Interviewer: The surface this nanobody covers is a largely helical face of a putative PIN-family toxin from Chloroflexota. Both chains are numbered sequentially, without an antibody scheme.

The target is: MRAIIDTGIFVSALIRPQGRTGAVLQALKDERFTIIYTTDILVEVIDVLGRDKFRVKYHIHPDMVAALIDLIRLRGELVIPSQKVTACRDPKDDIFLEAALEGEAEFIVSGDFDLLDMESFENIPILRVAEFLARI

The starting design is: QVQLVESGGGLVRTGGSLRLSCAASGSISKITLFKWYRQAPGLQREWIATILPRGDIDYASSVEGRFTGSRENEETVYLYLNNLEPEDTAVYYCEVFDVSTGEDYWGQGTQVTVSS

Here is the predicted structure of the unmutated complex.
Amino acid sequence: MRAIIDTGIFVSALIRPQGRTGAVLQALKDERFTIIYTTDILVEVIDVLGRDKFRVKYHIHPDMVAALIDLIRLRGELVIPSQKVTACRDPKDDIFLEAALEGEAEFIVSGDFDLLDMESFENIPILRVAEFLARI
Amino acid sequence: QVQLVESGGGLVRTGGSLRLSCAASGSISKITLFKWYRQAPGLQREWIATILPRGDIDYASSVEGRFTGSRENEETVYLYLNNLEPEDTAVYYCEVFDVSTGEDYWGQGTQVTVSS
């Protein structure tokens, strides 16, 4: 199964590893799905997790960030988008749709209401974490 | 095309110190992730440290407290080897991952030899 994972899911998984988002990270470790990613997605993951408030307030340490990047690269398939997408209310989220289209993703997994309100993109369902975990 | 060059290796006595450097040449992006490895004779390559784009560093437990990494900029990192012991004798390699291009590059390595 091929899926796009919103950056916020990884942030939540590192903050609360015992929660549902932590189960997504564990499913990735266990090879229960293939994560589709792009260089723009990796840049966003690094940028978000490198913010001082996450390090100070949420104790996201360098070893956790390094381990996450290594896991995505080990378990994932890198794709290079050939088409620009301008569909999201927040243009920063278009990168996930571009990756989904290029990588032929079966699911887009998000906790972001703007993405979830779309329900689907190009016949690719946008799922909450609980819905995604039930299908894998 | 990117080339990595490690330098600063050499022969030192037990208890000595060295500074290794790893410099990327060519077209590399502003977002890089560097790693240091070493390979002792007859052993598998051992991960030593990861230097994140913002300069935060994760160390292997085997070297924590004795080795210190640092980032000068997006193209250059250092590894300071302190209180060296004969067991630290190895070829030291760096790797850079250019996050914006998805490309990995490796250096040729620099020899560190620690004598009794």

What is that face like?

Designer: It has a hydrophobic patch, including Leu42, Val43 and Ile46, bordered by charged residues. Every structure and outcome here is computed, with designs judged at the interface rather than measured.

Interviewer: The first round makes L52H and S100D. Binder Leu52 rests on target Pro62, Val65 and Ala66, and Ser100 has a backbone hydrogen bond to target Thr39. How does binding change?

Designer: Predicted binding erodes sharply, and no reliable pose emerges. Histidine may be too polar for that patch, and aspartate may repel target Asp40. The start remains the working design.

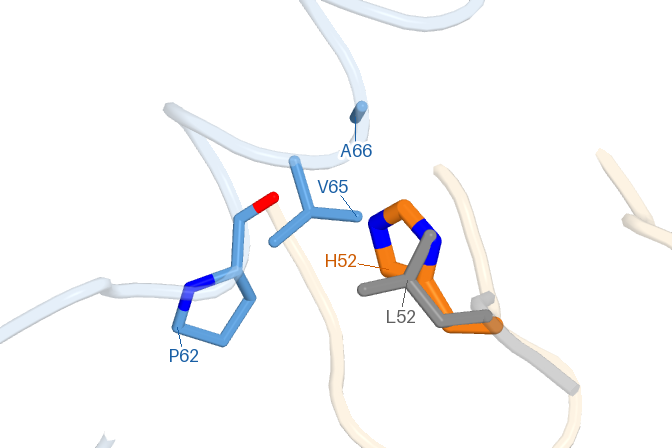
L52H, overlaid on the earlier pose by target Pro62, Val65 and Ala66, with the old side chain gray, the new orange and the target blue. Dashes in these pictures mark polar contacts in a single prediction; the text counts only contacts that most of the models share.

Interviewer: Take R54V and D56L. In CDR2, Arg54 hydrogen-bonds to target Gly50's backbone and pairs with target Asp52, while Asp56 touches target Pro62 and pairs with target Arg55. Does affinity fall?

Designer: Yes, predicted affinity falls, so both are dropped. The pose is uncertain, but neither hydrophobic side chain can supply the polar bonds this edge probably needs.

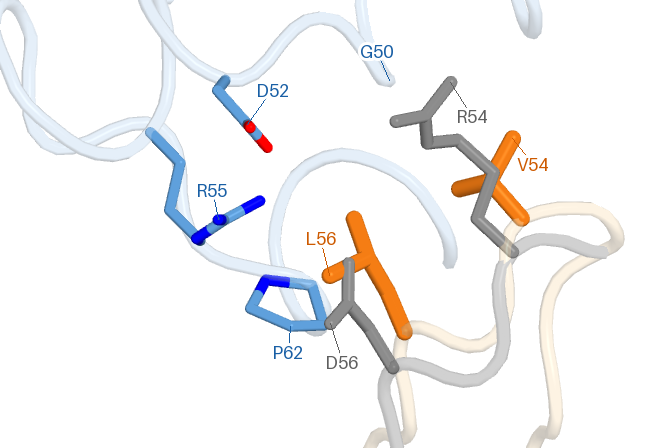
R54V and D56L near target Gly50, Asp52, Arg55 and Pro62.

Interviewer: With D58K and F97L, Asp58 starts against target Asp63, and CDR3's Phe97 against target Leu42 and Arg73. Might this bind more poorly?

Designer: Yes, much poorer binding is expected, and it is discarded. Lysine beside an acid sounds attractive, but no dependable pose forms. Leucine may cover less than the ring does.

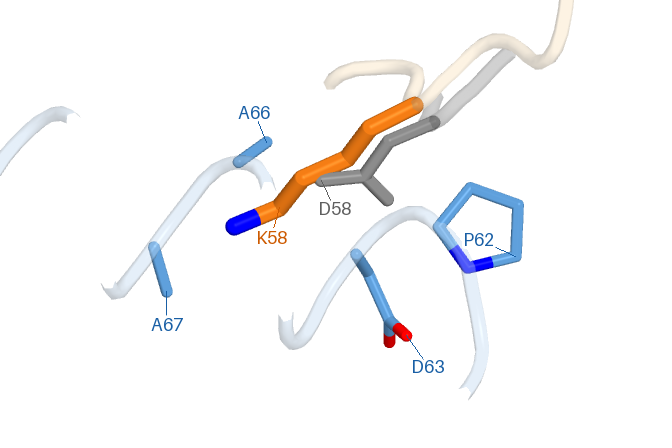
D58K near target Pro62, Asp63 and Ala66.

Interviewer: Now D58K comes with S100Y, changing the binder's contacts with target Asp63 and Thr39. Can it out-bind the working design?

Designer: No, it is predicted to fall far short and is set aside, with no clear placement. Lysine is common to this loss and the previous one, which makes it suspect without proving it responsible.

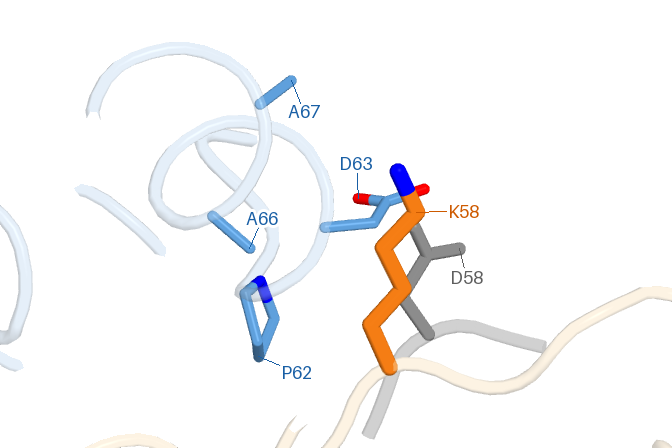
D58K beside target Pro62, Asp63, Ala66 and Ala67.

Interviewer: What is your estimate for L52W and D56N? Both old residues touch target Pro62, and Asp56 has its salt bridge to target Arg55.

Designer: Binding weakens greatly by this estimate, so neither stays. Without a trustworthy pose I can only guess that tryptophan crowds the helix that leucine fits against.

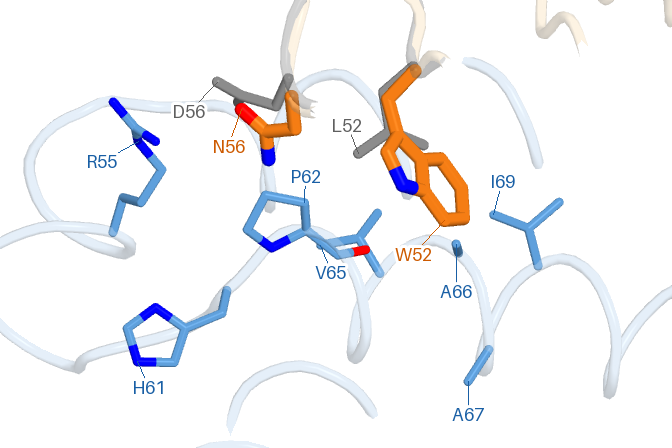
L52W and D56N overlaid on the earlier pose, near target Arg55, Pro62, Val65 and Ala66.

Interviewer: F97Q and S100Y replace the ring on target Leu42 and Arg73 and the serine by target Thr39. Do they undermine the working design?

Designer: Yes, severely in the prediction, and we keep neither. No convincing complex appears. Glutamine gives up a broad nonpolar face, which could matter whatever tyrosine does.

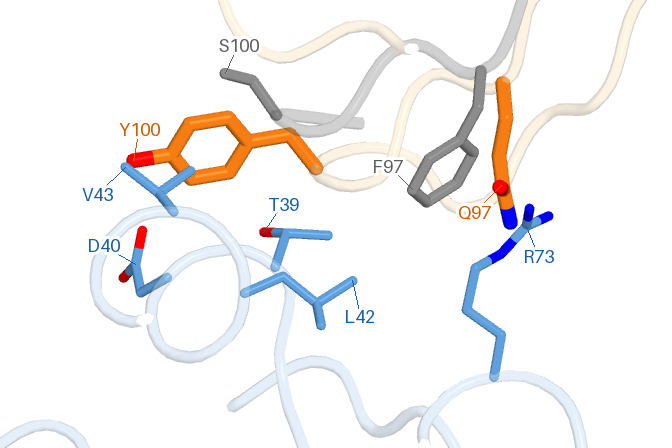
F97Q and S100Y overlaid on the earlier pose, near target Thr39, Leu42 and Arg73.

Interviewer: What about L52F and D56R, again changing the leucine on target Pro62, Val65 and Ala66 and the partner of target Arg55?

Designer: They erode predicted binding, and the start still stands. The pose is unresolved, though arginine could repel Arg55, and a ring may fit poorly where leucine sits.

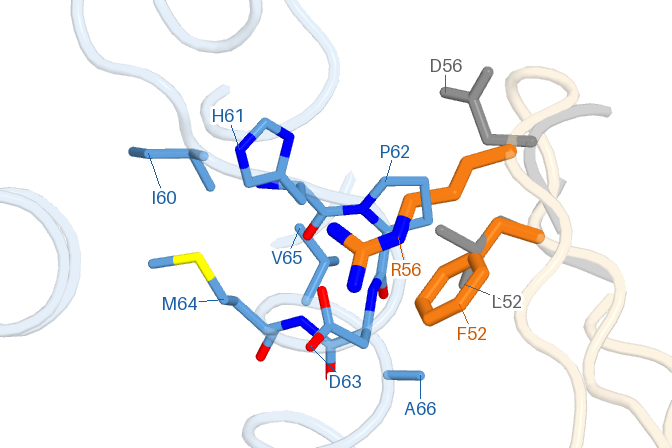
L52F and D56R overlaid on the earlier pose, near target Pro62, Val65 and Ala66.

Interviewer: R54N and D56N replace the residues salt-bridged to target Asp52 and Arg55. Does that reduce affinity?

Designer: No, it raises predicted affinity greatly, and this becomes the working design. Both asparagines hydrogen-bond to target Gly50's backbone, and Asn56 also bonds to target Asp52. Binder Leu33, Trp47 and Thr50 gain contact with target Ala66, Asp63 and Pro62 respectively, while Leu52 leaves Val65 and Ala66. Short, neutral amides seem to suit this edge. That also points to tryptophan in the earlier L52W and D56N loss.

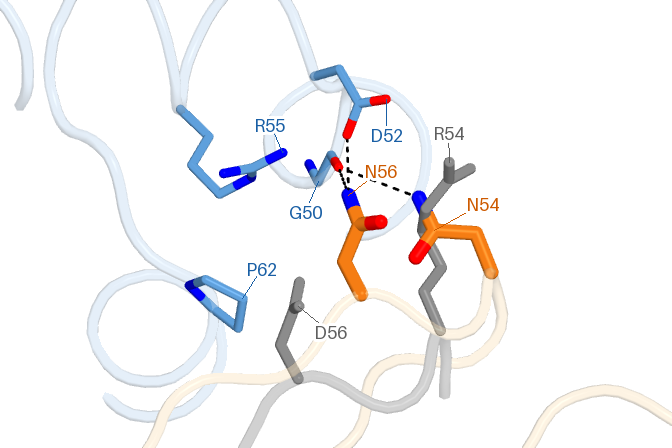
R54N and D56N with target Gly50, Asp52, Arg55 and Pro62.

Interviewer: Next come F97I and D104E. Phe97 now lies on target Leu42, Ile69 and Arg73, and Asp104 forms a salt bridge with that arginine. Might binding be poorer?

Designer: Yes, far poorer binding is expected, so both revert. No firm pose is found. Every replacement of Phe97 so far removes its ring, a plausible common cause, though the longer glutamate could also misplace its charge.

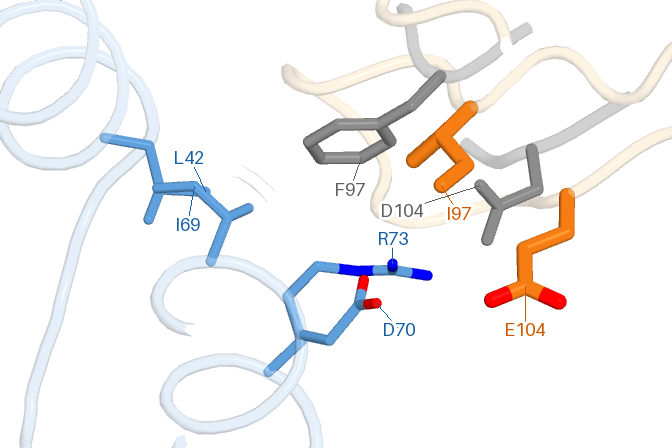
F97I and D104E near target Leu42, Ile69 and Arg73.

Interviewer: N54M changes a partner of target Gly50's backbone, and V99I changes the valine on target Leu42, Val43 and Ile46. Can this out-bind the working design?

Designer: No, it is predicted to fall well short and is rejected. The placement is unreliable. Methionine, like valine earlier, cannot donate that side-chain hydrogen bond, and isoleucine may overfill a snug site.

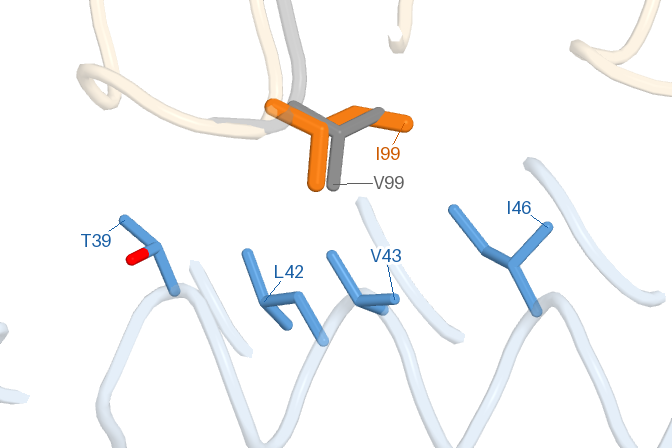
V99I against target Leu42, Val43 and Ile46.

Interviewer: Consider L33I and D58W. CDR1's Leu33 touches target Ala66, while Asp58 lies on target Pro62 and Asp63 and now bonds to Asp63's backbone. Your estimate?

Designer: Binding weakens heavily by this estimate, and neither is kept. There is no credible pose to inspect, but tryptophan probably sacrifices the backbone bond.

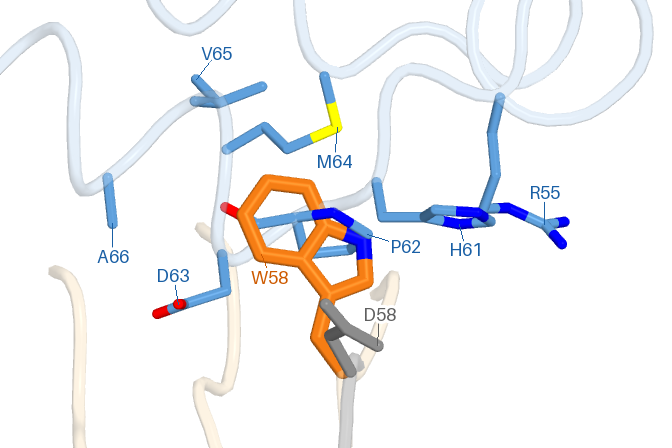
D58W overlaid on the earlier pose, near target Pro62 and Asp63.

Interviewer: L33W and D58M alter those same contacts with target Ala66, Pro62 and Asp63. Do they undermine the working design?

Designer: Yes, they are predicted to undermine it badly and are dropped. The model settles on no pose. Methionine lacks aspartate's oxygens, and tryptophan may be too bulky, but I cannot separate the effects.

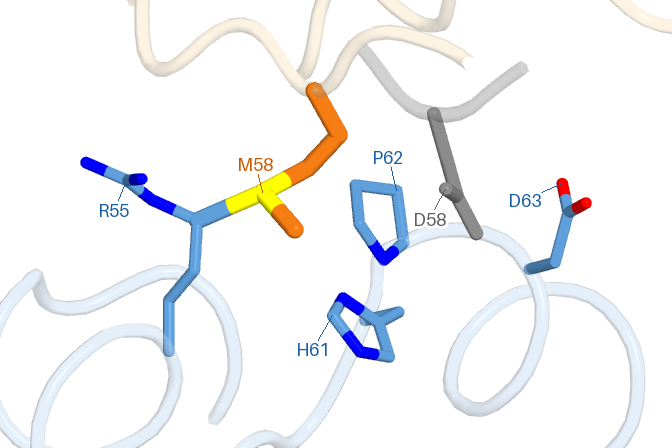
D58M near target Pro62 and Asp63.

Interviewer: How do N56S and D58P change binding? Asn56 bonds to target Gly50 and Asp52, and Asp58 to target Asp63's backbone.

Designer: Predicted binding erodes sharply, so the working design stays. Both new residues touch target Pro62, and proline also touches Asp63, but those hydrogen bonds vanish. Binder Trp47 and Thr50 lose their contacts with Asp63 and Pro62, and Lys35 approaches the like-charged target Arg73. Packing alone apparently cannot replace the polar anchors.

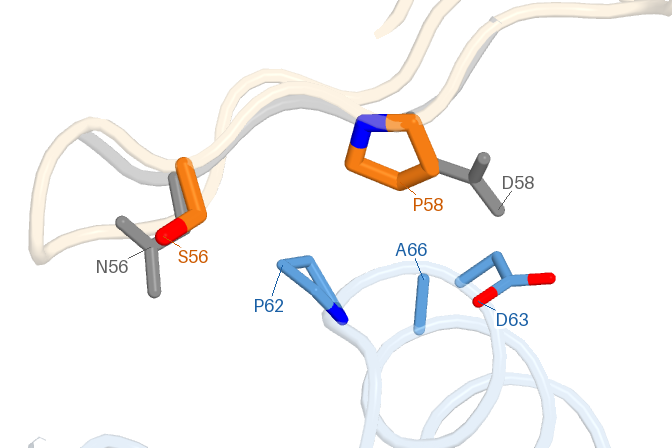
N56S and D58P, with the old binder overlaid on the new pose, by target Pro62, Asp63 and Ala66.

Interviewer: With I31Y and S100R, CDR1's Ile31 starts on target Val43, and Ser100 has its backbone bond to target Thr39. Does affinity drop?

Designer: No, predicted affinity rises, and both enter the working design. Tyr31 covers target Val43 and Ile46 and hydrogen-bonds to target Asp47. Arg100 keeps the backbone bond, lies on Val43 and forms a salt bridge with target Asp40. Each seems to extend packing while reaching an acid, so the credit cannot be divided.

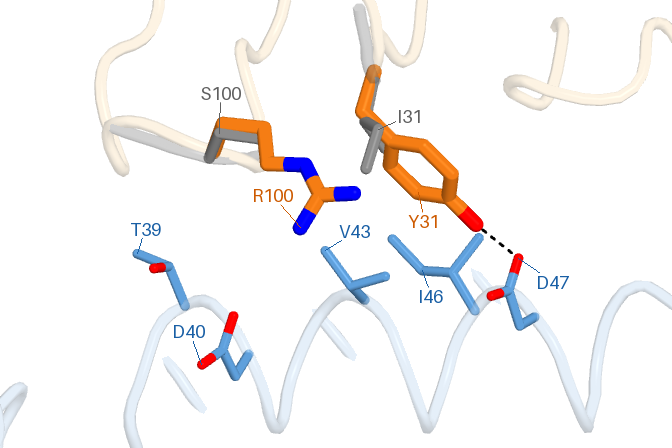
I31Y and S100R with target Thr39, Asp40, Val43, Ile46 and Asp47.

Interviewer: In CDR3, G102N changes a glycine that only grazes target Thr39 and Arg73, and E103R a glutamate with no lasting contact. Might this bind more poorly?

Designer: No, it should bind better by the prediction, and both are carried forward. Asn102 hydrogen-bonds to target Tyr37 and Arg73 and rests on target Leu78, while binder Tyr31 now also leans on target Asp47. Arg103 makes no steady contact, so asparagine looks the likelier contributor, though it is never tested alone.

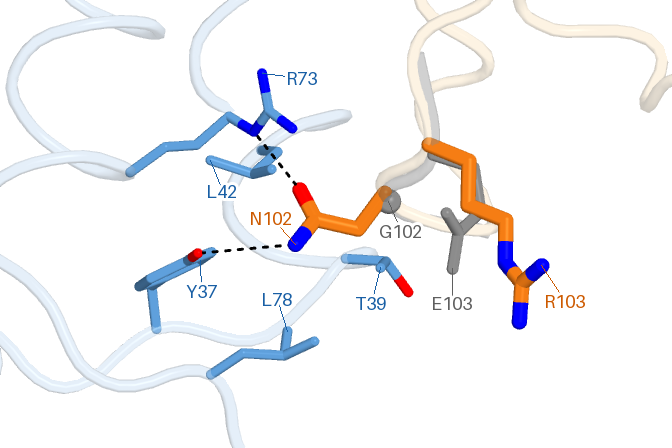
G102N and E103R near target Tyr37, Arg73 and Leu78.

Interviewer: Which design is best overall?

Designer: The one carrying I31Y, R54N, D56N, S100R, G102N and E103R. It is predicted to bind far better than the start, with a confidently modelled interface.

Its sequence is: QVQLVESGGGLVRTGGSLRLSCAASGSISKYTLFKWYRQAPGLQREWIATILPNGNIDYASSVEGRFTGSRENEETVYLYLNNLEPEDTAVYYCEVFDVRTNRDYWGQGTQVTVSS

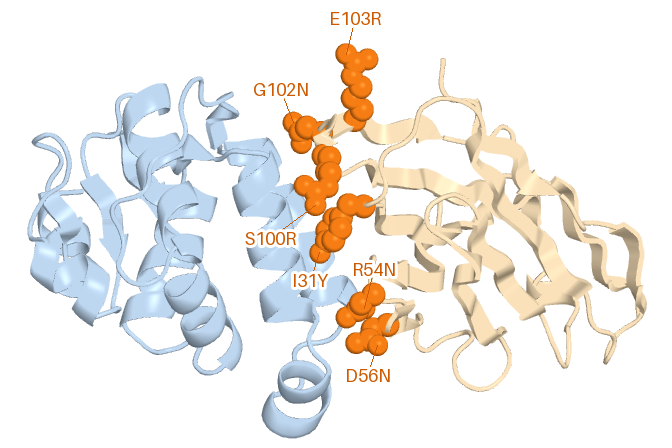
The final complex, with the target pale blue, the binder pale orange and changed side chains as orange spheres.

Interviewer: So what does this target want from a binder?

Designer: The predictions favor hydrophobic cover for target Leu42, Val43, Ile46 and Ile69, supplied by binder Tyr31, Pro53, Phe97 and Val99, with Leu33 and Leu52 along the stretch from target Pro62 to Ala66. Around that, they favor well-placed polar groups: Asn54 and Asn56 at target Gly50 and Asp52, Asp58 at target Asp63's backbone, Tyr31 at target Asp47, and Asn102 at target Tyr37 and Arg73. Binder Lys35 and Asp104 complement target Asp70 and Arg73. Arg100 fits too, although in the final model only its packing on Val43 persists.

They disfavor hydrophobic replacements at binder positions 54 and 56, rings at 52, losing the ring at 97, and trading away Asp58. Since the changes all come in pairs, each of those cautions is an inference.